The surface our binder covers is a patch of helices and loops on a Peptidase M15B domain-containing protein from Actinomadura. It takes in the target's first few residues, the helix that follows them, and a second helix farther along the chain. Every structure we look at is computed, and every change in binding is a model's judgment of a predicted interface, with nothing measured.

Here is the target, which may be one domain of the full protein: MRLRHHLAEDVLRGSGIRWRSTGRCSDRTITSCTSFENVRWGTIKGLVGFAESSGCEITVTGGTERGHASGPFSHWKGYKLDISPSACVDRAIKRYPSAGVRSDGARLYRSPDGTLFAREKDHWDITFR

And here is the starting design, a helical minibinder of 84 residues: FDKAFKALENAHKGLAKEKVGSNLTLLELLKLFSQAEEAAREEAKEEGIEGDEDELEKKENKFFKKLVEAAGVPIEDVKKYFVQ

Computed backbone of the complex, before any changes:
């Protein structure tokens, strides 16, 4: 079962998590939007858990919208969220064990529950399993 | 305990007050979904198909429907929150 955008947004907002869209929209068919339509509950629950344990201010910049890589645990399939980097977020994630470096140079970190954090140019790409 | 639900319960009292049908709050609905996820994982593990995401999702939906109906809420009343 996948969440409607508005339920996922309400959960994130109630937990103090903000989101932004370059296109100021939430239509998942539009690349410049930020959408939570079709996101897994486990993905939203995982981000809420990270926000709580880290104590960091979190801004989501990518969800289930088009424009991301395809694959089995993709943004489109509701497994990934992108968040803005910050001193707080960077420090919290780097406390997790390194999981190596991806072929494109992104440094990887993995939490004890299996969540994978990839440091990309302008964001953290987070995969919730 | 599930730390994410404790955080939501403390910070987002609207989820605890919004009703889904006559018998269930939205927070309770999300707790049922987490229960369905866990039950689906346990069943998939016993069957040796934990890595089959399509089968896992089918099991999640099966358990979720049963839990919602056992709570006295027709599944039709929850569809506005979920993508089919």
């Amino acid at each position: 079962m996948r969440l409607r955008h508005h339920l996922a947004e309400d959960v994130l907002r109630g937990s103090g998590i903000r989101w932004r869209s370059t296109g100021r929209c939430s239509d998942r068919t539009i690349t410049s939007c930020t959408s939570f339509e079709n996101v897994r509950w486990g993905t939203i629950k995982g981000l809420v858990g990270f926000a709580e344990s880290s104590g960091c201010e979190i801004t989501v910049t990518g969800g289930t919208e088009r424009g991301h890589a395809s694959g089995p645990f993709s943004h489109w399939k509701g497994y990934k969220l992108d968040i803005s980097p910050s001193a707080c977020v960077d420090r919290a994630i780097k406390r997790y064990p390194s999981a190596g470096v991806r072929s494109d140079g992104a440094r990887l970190y993995r939490s004890p529950d299996g969540t994978l954090f990839a440091r990309e140019k302008d964001h953290w790409d987070i995969t919730f399993r | 305990f599930d730390k994410a639900f404790k955080a939501l319960e403390n910070a987002h009292k609207g989820l605890a007050k919004e009703k889904v049908g006559s018998n269930l709050t939205l927070l309770e609905l999300l707790k049922l979904f987490s229960q369905a996820e866990e039950a689906a994982r346990e069943e998939a593990k016993e069957e040796g198909i934990e890595g089959d995401e399509d089968e896992l999702e089918k099991k999640e939906n099966k358990f979720f429907k049963k839990l919602v109906e056992a709570a006295g809420v027709p599944i039709e009343d929850v569809k506005k929150y979920f993508v089919q």

The binder's first and third helices lie against the target's Trp41 and Lys45, while its tail pairs with the target's backbone at Arg2 and Arg4. We compare each variant with the parent sequence, meaning the best design so far.

## Variant 1: Leu15→Glu

Following Leu15→Glu, the target is predicted to be bound far more weakly than by the parent sequence. In the binder's second helix, leucine only grazes the target's Val11. Glutamate sits against the target's Asp10, and the binder's His12 loses its hydrogen bond to that residue's backbone. Repulsion between the acids is a plausible cause. We keep leucine.

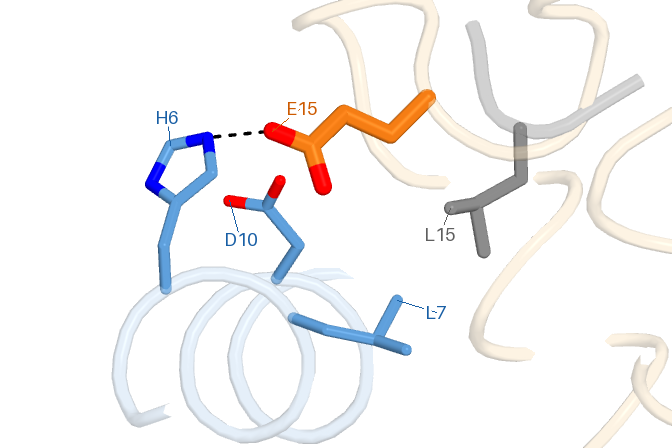
Leu15→Glu near the target's His6, Leu7 and Asp10, with the old binder laid onto the new pose, the old side chain gray, the new one orange and target residues blue. In every panel, a dashed line is a polar contact in that particular model; the text counts only contacts that most of the models share.

## Variant 2: Phe82→Ile

Introduced into the binder, Phe82→Ile improves the predicted affinity. Phenylalanine in this tail position lies across the target's Met1, Arg2 and Leu3. Isoleucine retains only Met1 of these, but adds a backbone hydrogen bond to the target's Arg4, and the binder's Glu60 replaces Asn61 in bonding to the Met1 backbone. Perhaps the smaller side chain lets the tail settle better. This becomes the parent sequence.

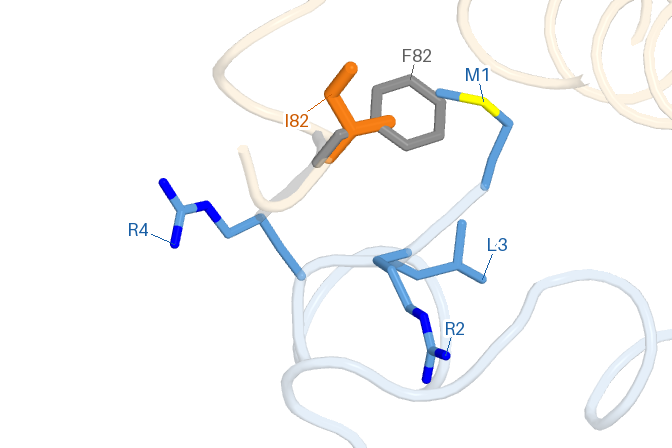
Phe82→Ile beside the target's Met1, Arg2, Leu3 and Arg4.

## Variant 3: Ser34→Ala

For Ser34→Ala, the computed outcome is a far looser binder than the parent sequence. From the third helix, serine hydrogen-bonds to the target's Trp41 and Lys45. Alanine has no hydroxyl and makes no lasting contact, which suggests that this small polar group anchors the helix. Serine stays.

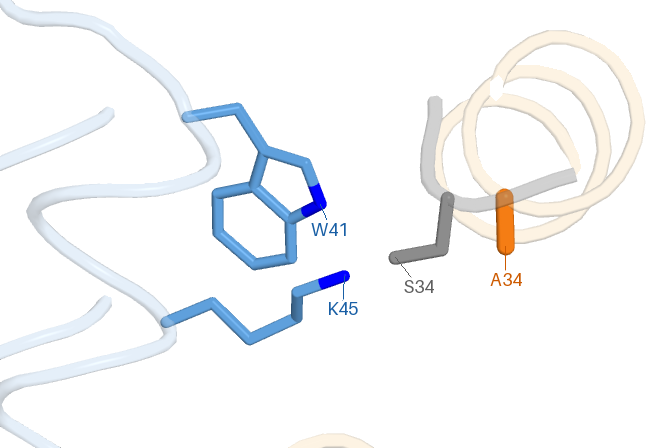
Ser34→Ala with the target's Trp41 and Lys45.

## Variant 4: Lys13→Gly

With Lys13→Gly, the binder ranks above the parent sequence in predicted binding. Neither residue, at the start of the second helix, has a steady contact with the target, and the binder's neighboring His12 eases away from the target's Gly14. The contacts do not explain the gain, though glycine may suit the backbone here. We carry it forward.

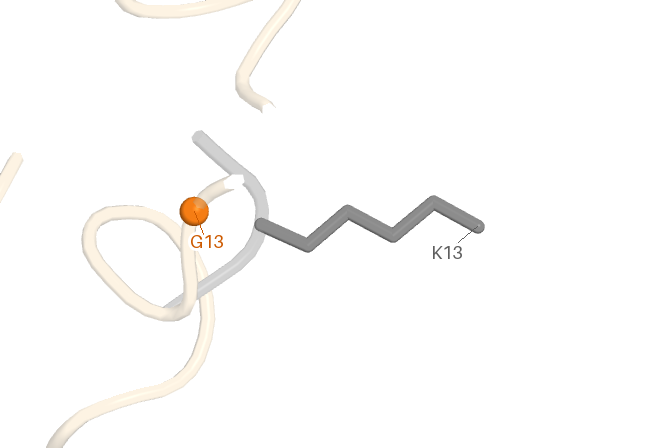
Lys13→Gly, with no target residue close enough to draw.

## Variant 5: Lys31→Met

The binder with Lys31→Met is predicted to be weaker than the parent sequence. This third-helix position makes no steady target contact with either side chain. Elsewhere, the binder's Glu37 actually gains a salt bridge to the target's Lys45, so the interface offers no clear reason for the decline. We keep lysine.

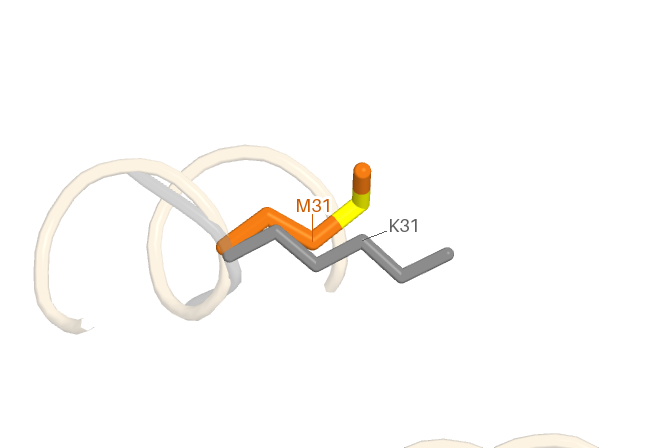
Lys31→Met, with no target residue within drawing range.

## Variant 6: Ala7→Asp, Glu53→Gln, Ile82→Thr

Following Ala7→Asp, Glu53→Gln and Ile82→Thr, we expect the target to be bound far less well. In the first helix, alanine rests on the target's Glu52, a contact that aspartate loses, possibly through repulsion. In the fourth, glutamine still touches the target's Phe73 but drops the hydrogen bond to Tyr79. Threonine preserves isoleucine's contacts in the tail. The binder's Ala4 and Phe5 also leave the target's Lys45. We cannot apportion the blame, and none of these mutations is kept.

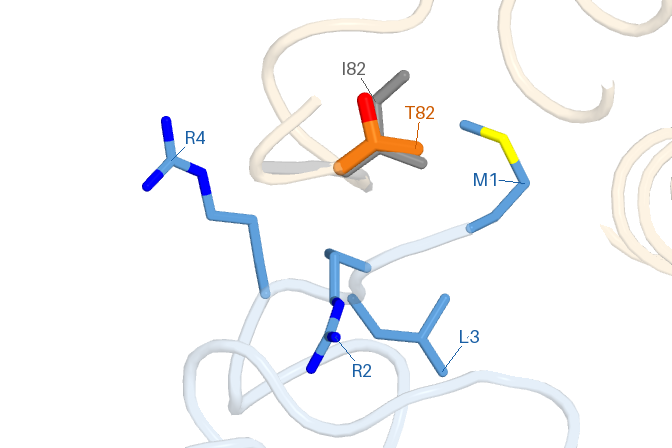
Ile82→Thr alongside the target's Met1, Arg2, Leu3 and Arg4.

## Variant 7: Glu37→Met, Ile82→Thr, Val83→His

Introduced together, Glu37→Met, Ile82→Thr and Val83→His severely compromise the predicted affinity. Position 37, in the third helix, hardly reaches the target before or after. In the tail, threonine loses isoleucine's contact with the target's Met1, while histidine keeps valine's contacts and adds a hydrogen bond to the target's own Glu37. Again the binder's Ala4 and Phe5 come off the target's Lys45. No mutation is isolated here, and the parent sequence stands.

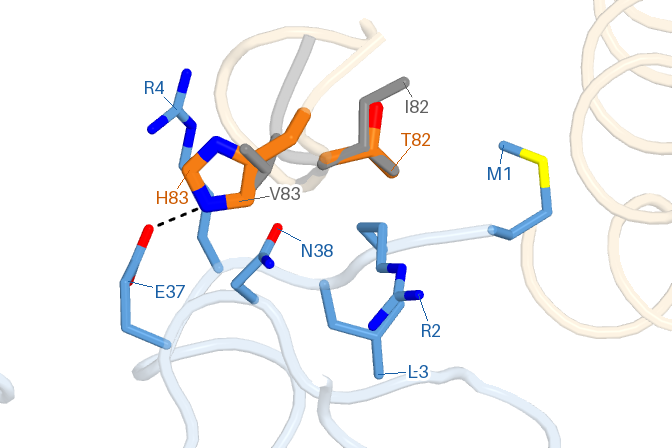
Val83→His and Ile82→Thr with the target's Met1 through Arg4, Glu37 and Asn38.

## Variant 8: Leu15→Glu

For Leu15→Glu, now in a parent sequence carrying Ile82 and Gly13, the model returns a far looser binder. Glutamate trades leucine's glancing contact with the target's Val11 for a salt bridge to Arg13, yet remains close to Asp10. The binder's first helix also loses contact with the target's Lys45 and Val48. The salt bridge apparently cannot pay for an acid at this spot, and leucine stays.

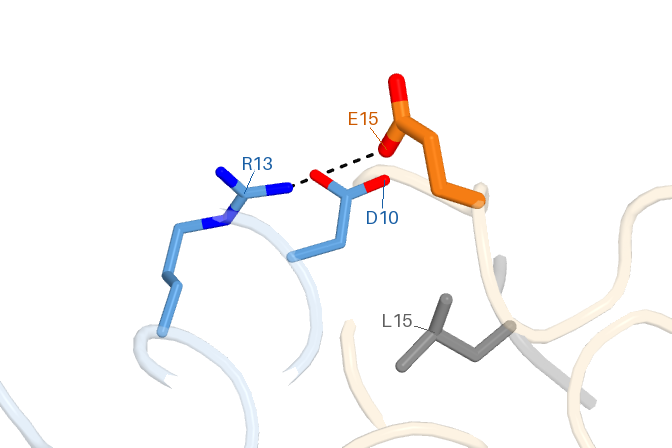
Leu15→Glu near the target's Asp10 and Arg13, with the old binder laid onto the new pose.

## Variant 9: Leu30→Pro

With Leu30→Pro, the binder ranks far below the parent sequence in predicted binding. Leucine reaches from the third helix into a hydrophobic patch formed by the target's Leu7, Val11 and Trp41. Proline touches only Trp41, and the binder's Phe5 loses both Trp41 and Lys45. Proline also lacks the amide hydrogen a helix needs, so distortion may compound the lost packing. We discard it.

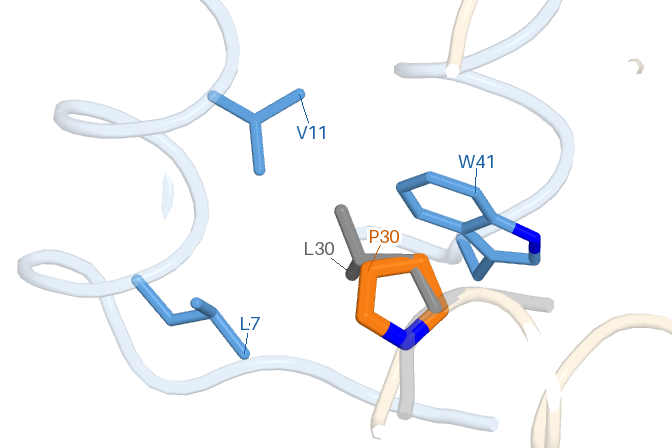
Leu30→Pro facing the target's Leu7, Val11 and Trp41.

## Variant 10: Glu37→Tyr

The binder with Glu37→Tyr comes out weaker in the prediction. Glutamate only brushes the target, whereas tyrosine lies against its Trp41, Gly42 and Lys45. Meanwhile the binder's Ala4 and Phe5 lose Lys45, and its Leu8 loses the target's Val48. The ring may gain its contacts at the first helix's expense. We keep glutamate.

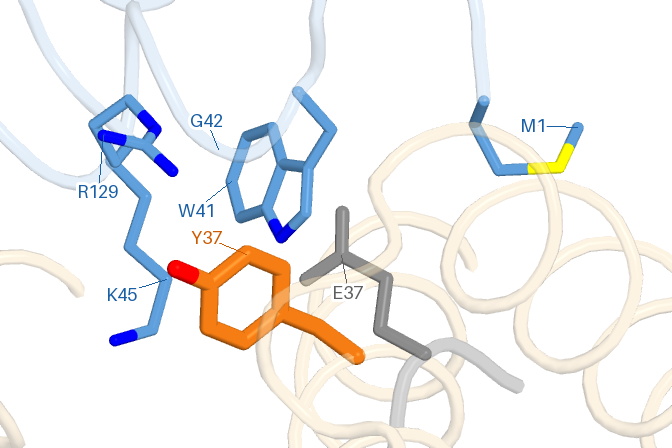
Glu37→Tyr with the target's Trp41, Gly42 and Lys45 among the residues drawn.

## Variant 11: His12→Ser

Following His12→Ser, the target is predicted to be bound about as well as by the parent sequence. In the loop after the first helix, both residues just skim the target's Gly14, so the histidine ring seems dispensable. The binder's Asp2 gains a salt bridge to the target's Lys45 without an evident net benefit. The parent sequence is unchanged.

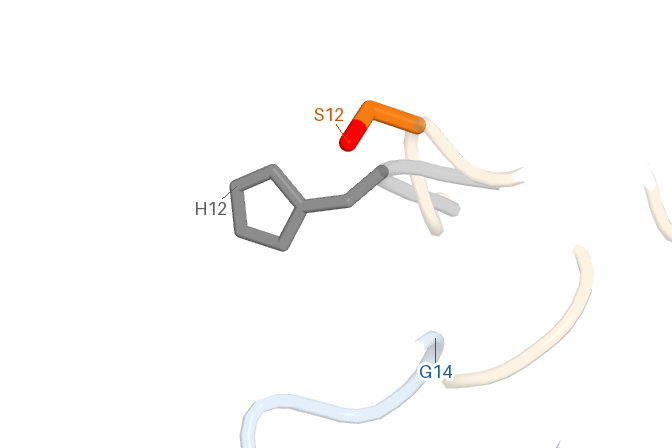
His12→Ser near the target's Gly14.

## Variant 12: Leu30→Ile

Introduced into the binder, Leu30→Ile lowers the predicted affinity. Isoleucine holds the target's Leu7 and Trp41 but, like proline, misses Val11. The two isomers are similarly hydrophobic, so shape probably matters: isoleucine branches nearer the backbone and may fill this patch less well. Leucine stays.

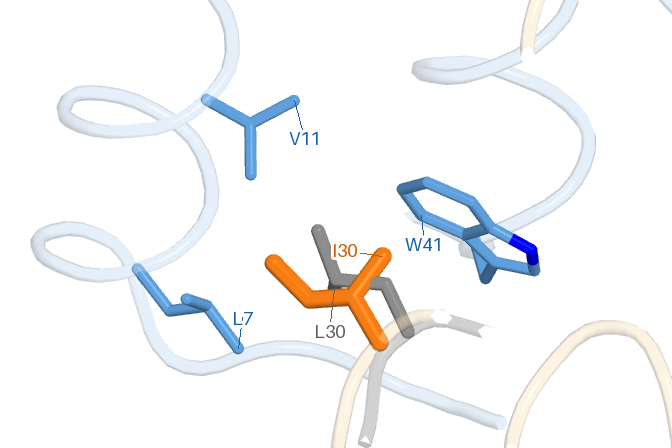
Leu30→Ile against the target's Leu7, Val11 and Trp41.

## Variant 13: Phe33→Leu

For Phe33→Leu, the computed outcome is a looser binder than the parent sequence. Roughly a helical turn beyond Leu30, the binder's phenylalanine spans the target's Met1, Leu3, Leu7 and Trp41. Leucine keeps Met1 and Trp41 but loses the two target leucines, suggesting that it is too small for the site. We retain the ring.

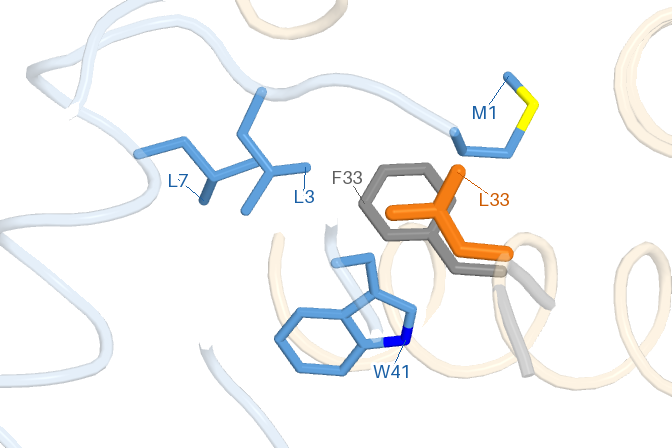
Phe33→Leu among the target's Met1, Leu3, Leu7 and Trp41.

## Variant 14: Lys3→Met, Ala7→Gly, Glu60→Trp

With Lys3→Met, Ala7→Gly and Glu60→Trp, predicted binding ranks far below that of the parent sequence. Both first-helix mutations reduce packing against the target's Glu52 to a light touch. In the fourth helix, tryptophan exchanges glutamate's hydrogen bond to the target's Met1 backbone for packing on Met1 and Trp41, and the binder's Phe33 loses Met1. Crowding, lost charge and a more flexible helix could each contribute. None of these mutations goes forward.

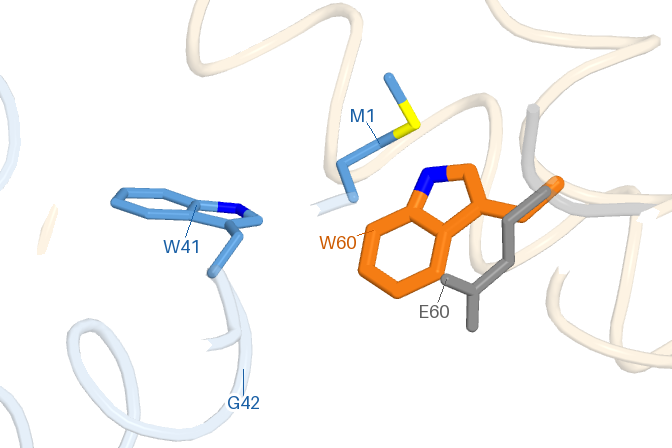
Glu60→Trp beside the target's Met1, Trp41 and Gly42.

## Variant 15: His12→Asp, Ala36→Ser, Ile75→Tyr

The binder with His12→Asp, Ala36→Ser and Ile75→Tyr is predicted to be stronger than the parent sequence. Aspartate skims the target's Gly14 as histidine does, serine in the third helix newly grazes its Met1, and position 75 in the fifth helix has no steady contact either way. The binder's Asp2 gains a salt bridge to the target's Lys45, but we also saw that with His12→Ser, to no clear advantage. The contacts leave the gain unexplained, and we carry the mutations forward together without crediting any one.

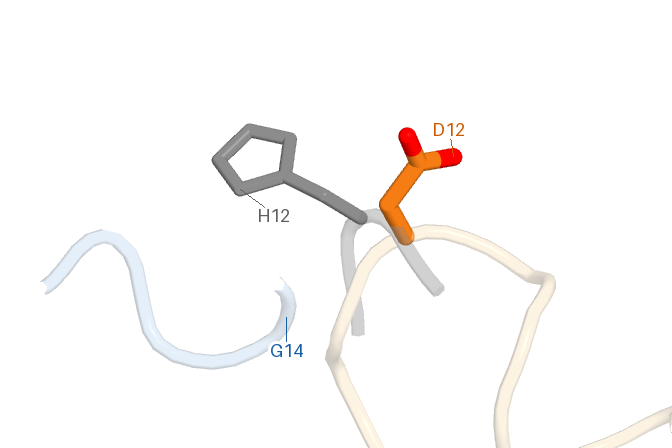
His12→Asp near the target's Gly14.

## Variant 16: Phe33→Lys

Following Phe33→Lys, the target is expected to be bound far more weakly. Lysine still reaches the target's Met1 and Trp41, but gives up Leu3 and Leu7, and the binder's Asp2, Ala4 and Phe5 all lose the target's Lys45. The drop is larger than with leucine, plausibly because a charge now enters a nonpolar site. Phenylalanine stays.

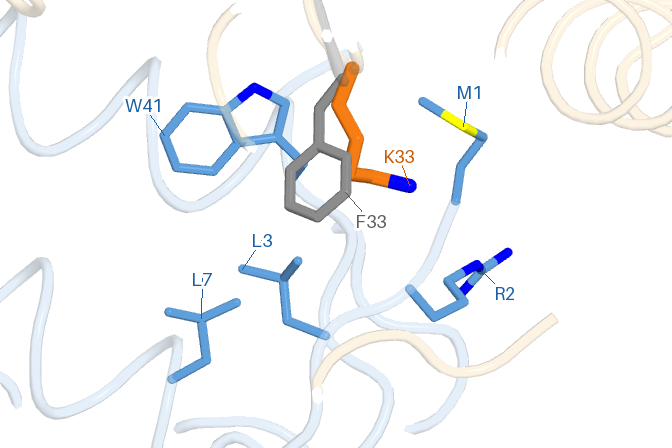
Phe33→Lys with the target's Met1, Arg2, Leu3, Leu7 and Trp41.

## Variant 17: Glu53→Asp

Introduced into the binder, Glu53→Asp roughly conserves the predicted affinity. Glutamate in the fourth helix rests on the target's Phe73 and hydrogen-bonds to Tyr79. The shorter aspartate gives up both for a salt bridge to the target's Arg129, apparently an even trade. The parent sequence stands.

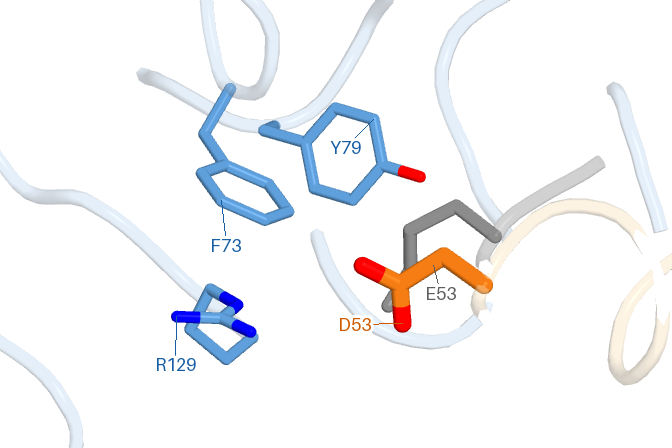
Glu53→Asp near the target's Phe73, Tyr79 and Arg129.

## Variant 18: Phe33→Val

For Phe33→Val, the model gives a looser binder than the parent sequence. Like leucine and lysine, valine keeps the target's Met1 and Trp41 and misses Leu3 and Leu7. The binder's Leu30 also loses the target's Val11. Hydrophobicity alone seems insufficient without the breadth of the ring, and we keep phenylalanine.

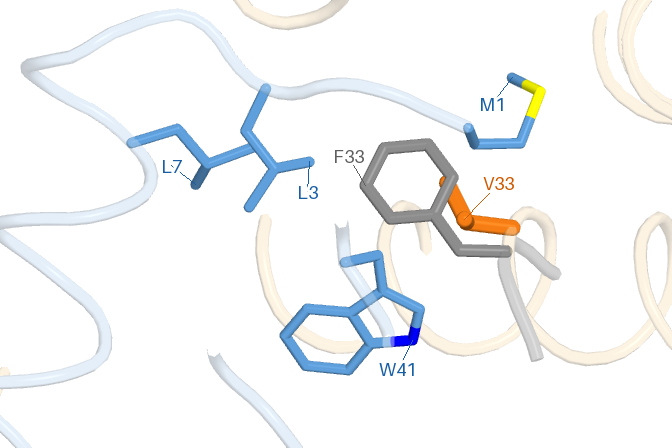
Phe33→Val among the target's Met1, Leu3, Leu7 and Trp41.

## What this target wants

The best design is variant 15, carrying His12→Asp, Lys13→Gly, Ala36→Ser, Ile75→Tyr and Phe82→Ile. It is predicted to bind far better than the starting design, with a confidently modelled interface.

Here is its sequence: FDKAFKALENADGGLAKEKVGSNLTLLELLKLFSQSEEAAREEAKEEGIEGDEDELEKKENKFFKKLVEAAGVPYEDVKKYIVQ

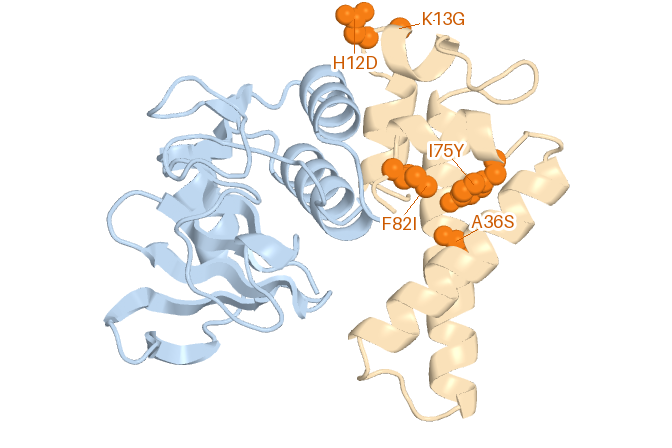
The final complex, with the target pale blue, the binder pale orange and side chains that differ from the start as orange spheres.

The predictions favor an interface built around the binder's third helix. It needs leucine at position 30 to cover the target's Leu7, Val11 and Trp41, a broad aromatic ring at 33 to reach Leu3 and Leu7, and a small hydroxyl side chain at 34 to hydrogen-bond with Trp41.

On one flank, they favor keeping the binder's Ala4 and Phe5 against the target's Lys45; every variant that loses the Phe5 contact falls in predicted binding, although that need not be the cause. On the other, they favor a tail paired with the target's backbone at Arg2 and Arg4, with isoleucine preferred to phenylalanine at binder position 82. There is more freedom at binder position 12, which accepts small polar residues, and at 53, where either acid serves. Glycine is preferred to lysine at 13, for reasons the contacts do not reveal.

The predictions argue against glutamate at binder position 15 beside the target's Asp10, proline or isoleucine at 30, smaller or charged side chains at 33, losing the hydroxyl at 34, and a bulky ring at 37. Above all, they favor preserving the central packing, since new salt bridges elsewhere repeatedly fail to make up for its loss.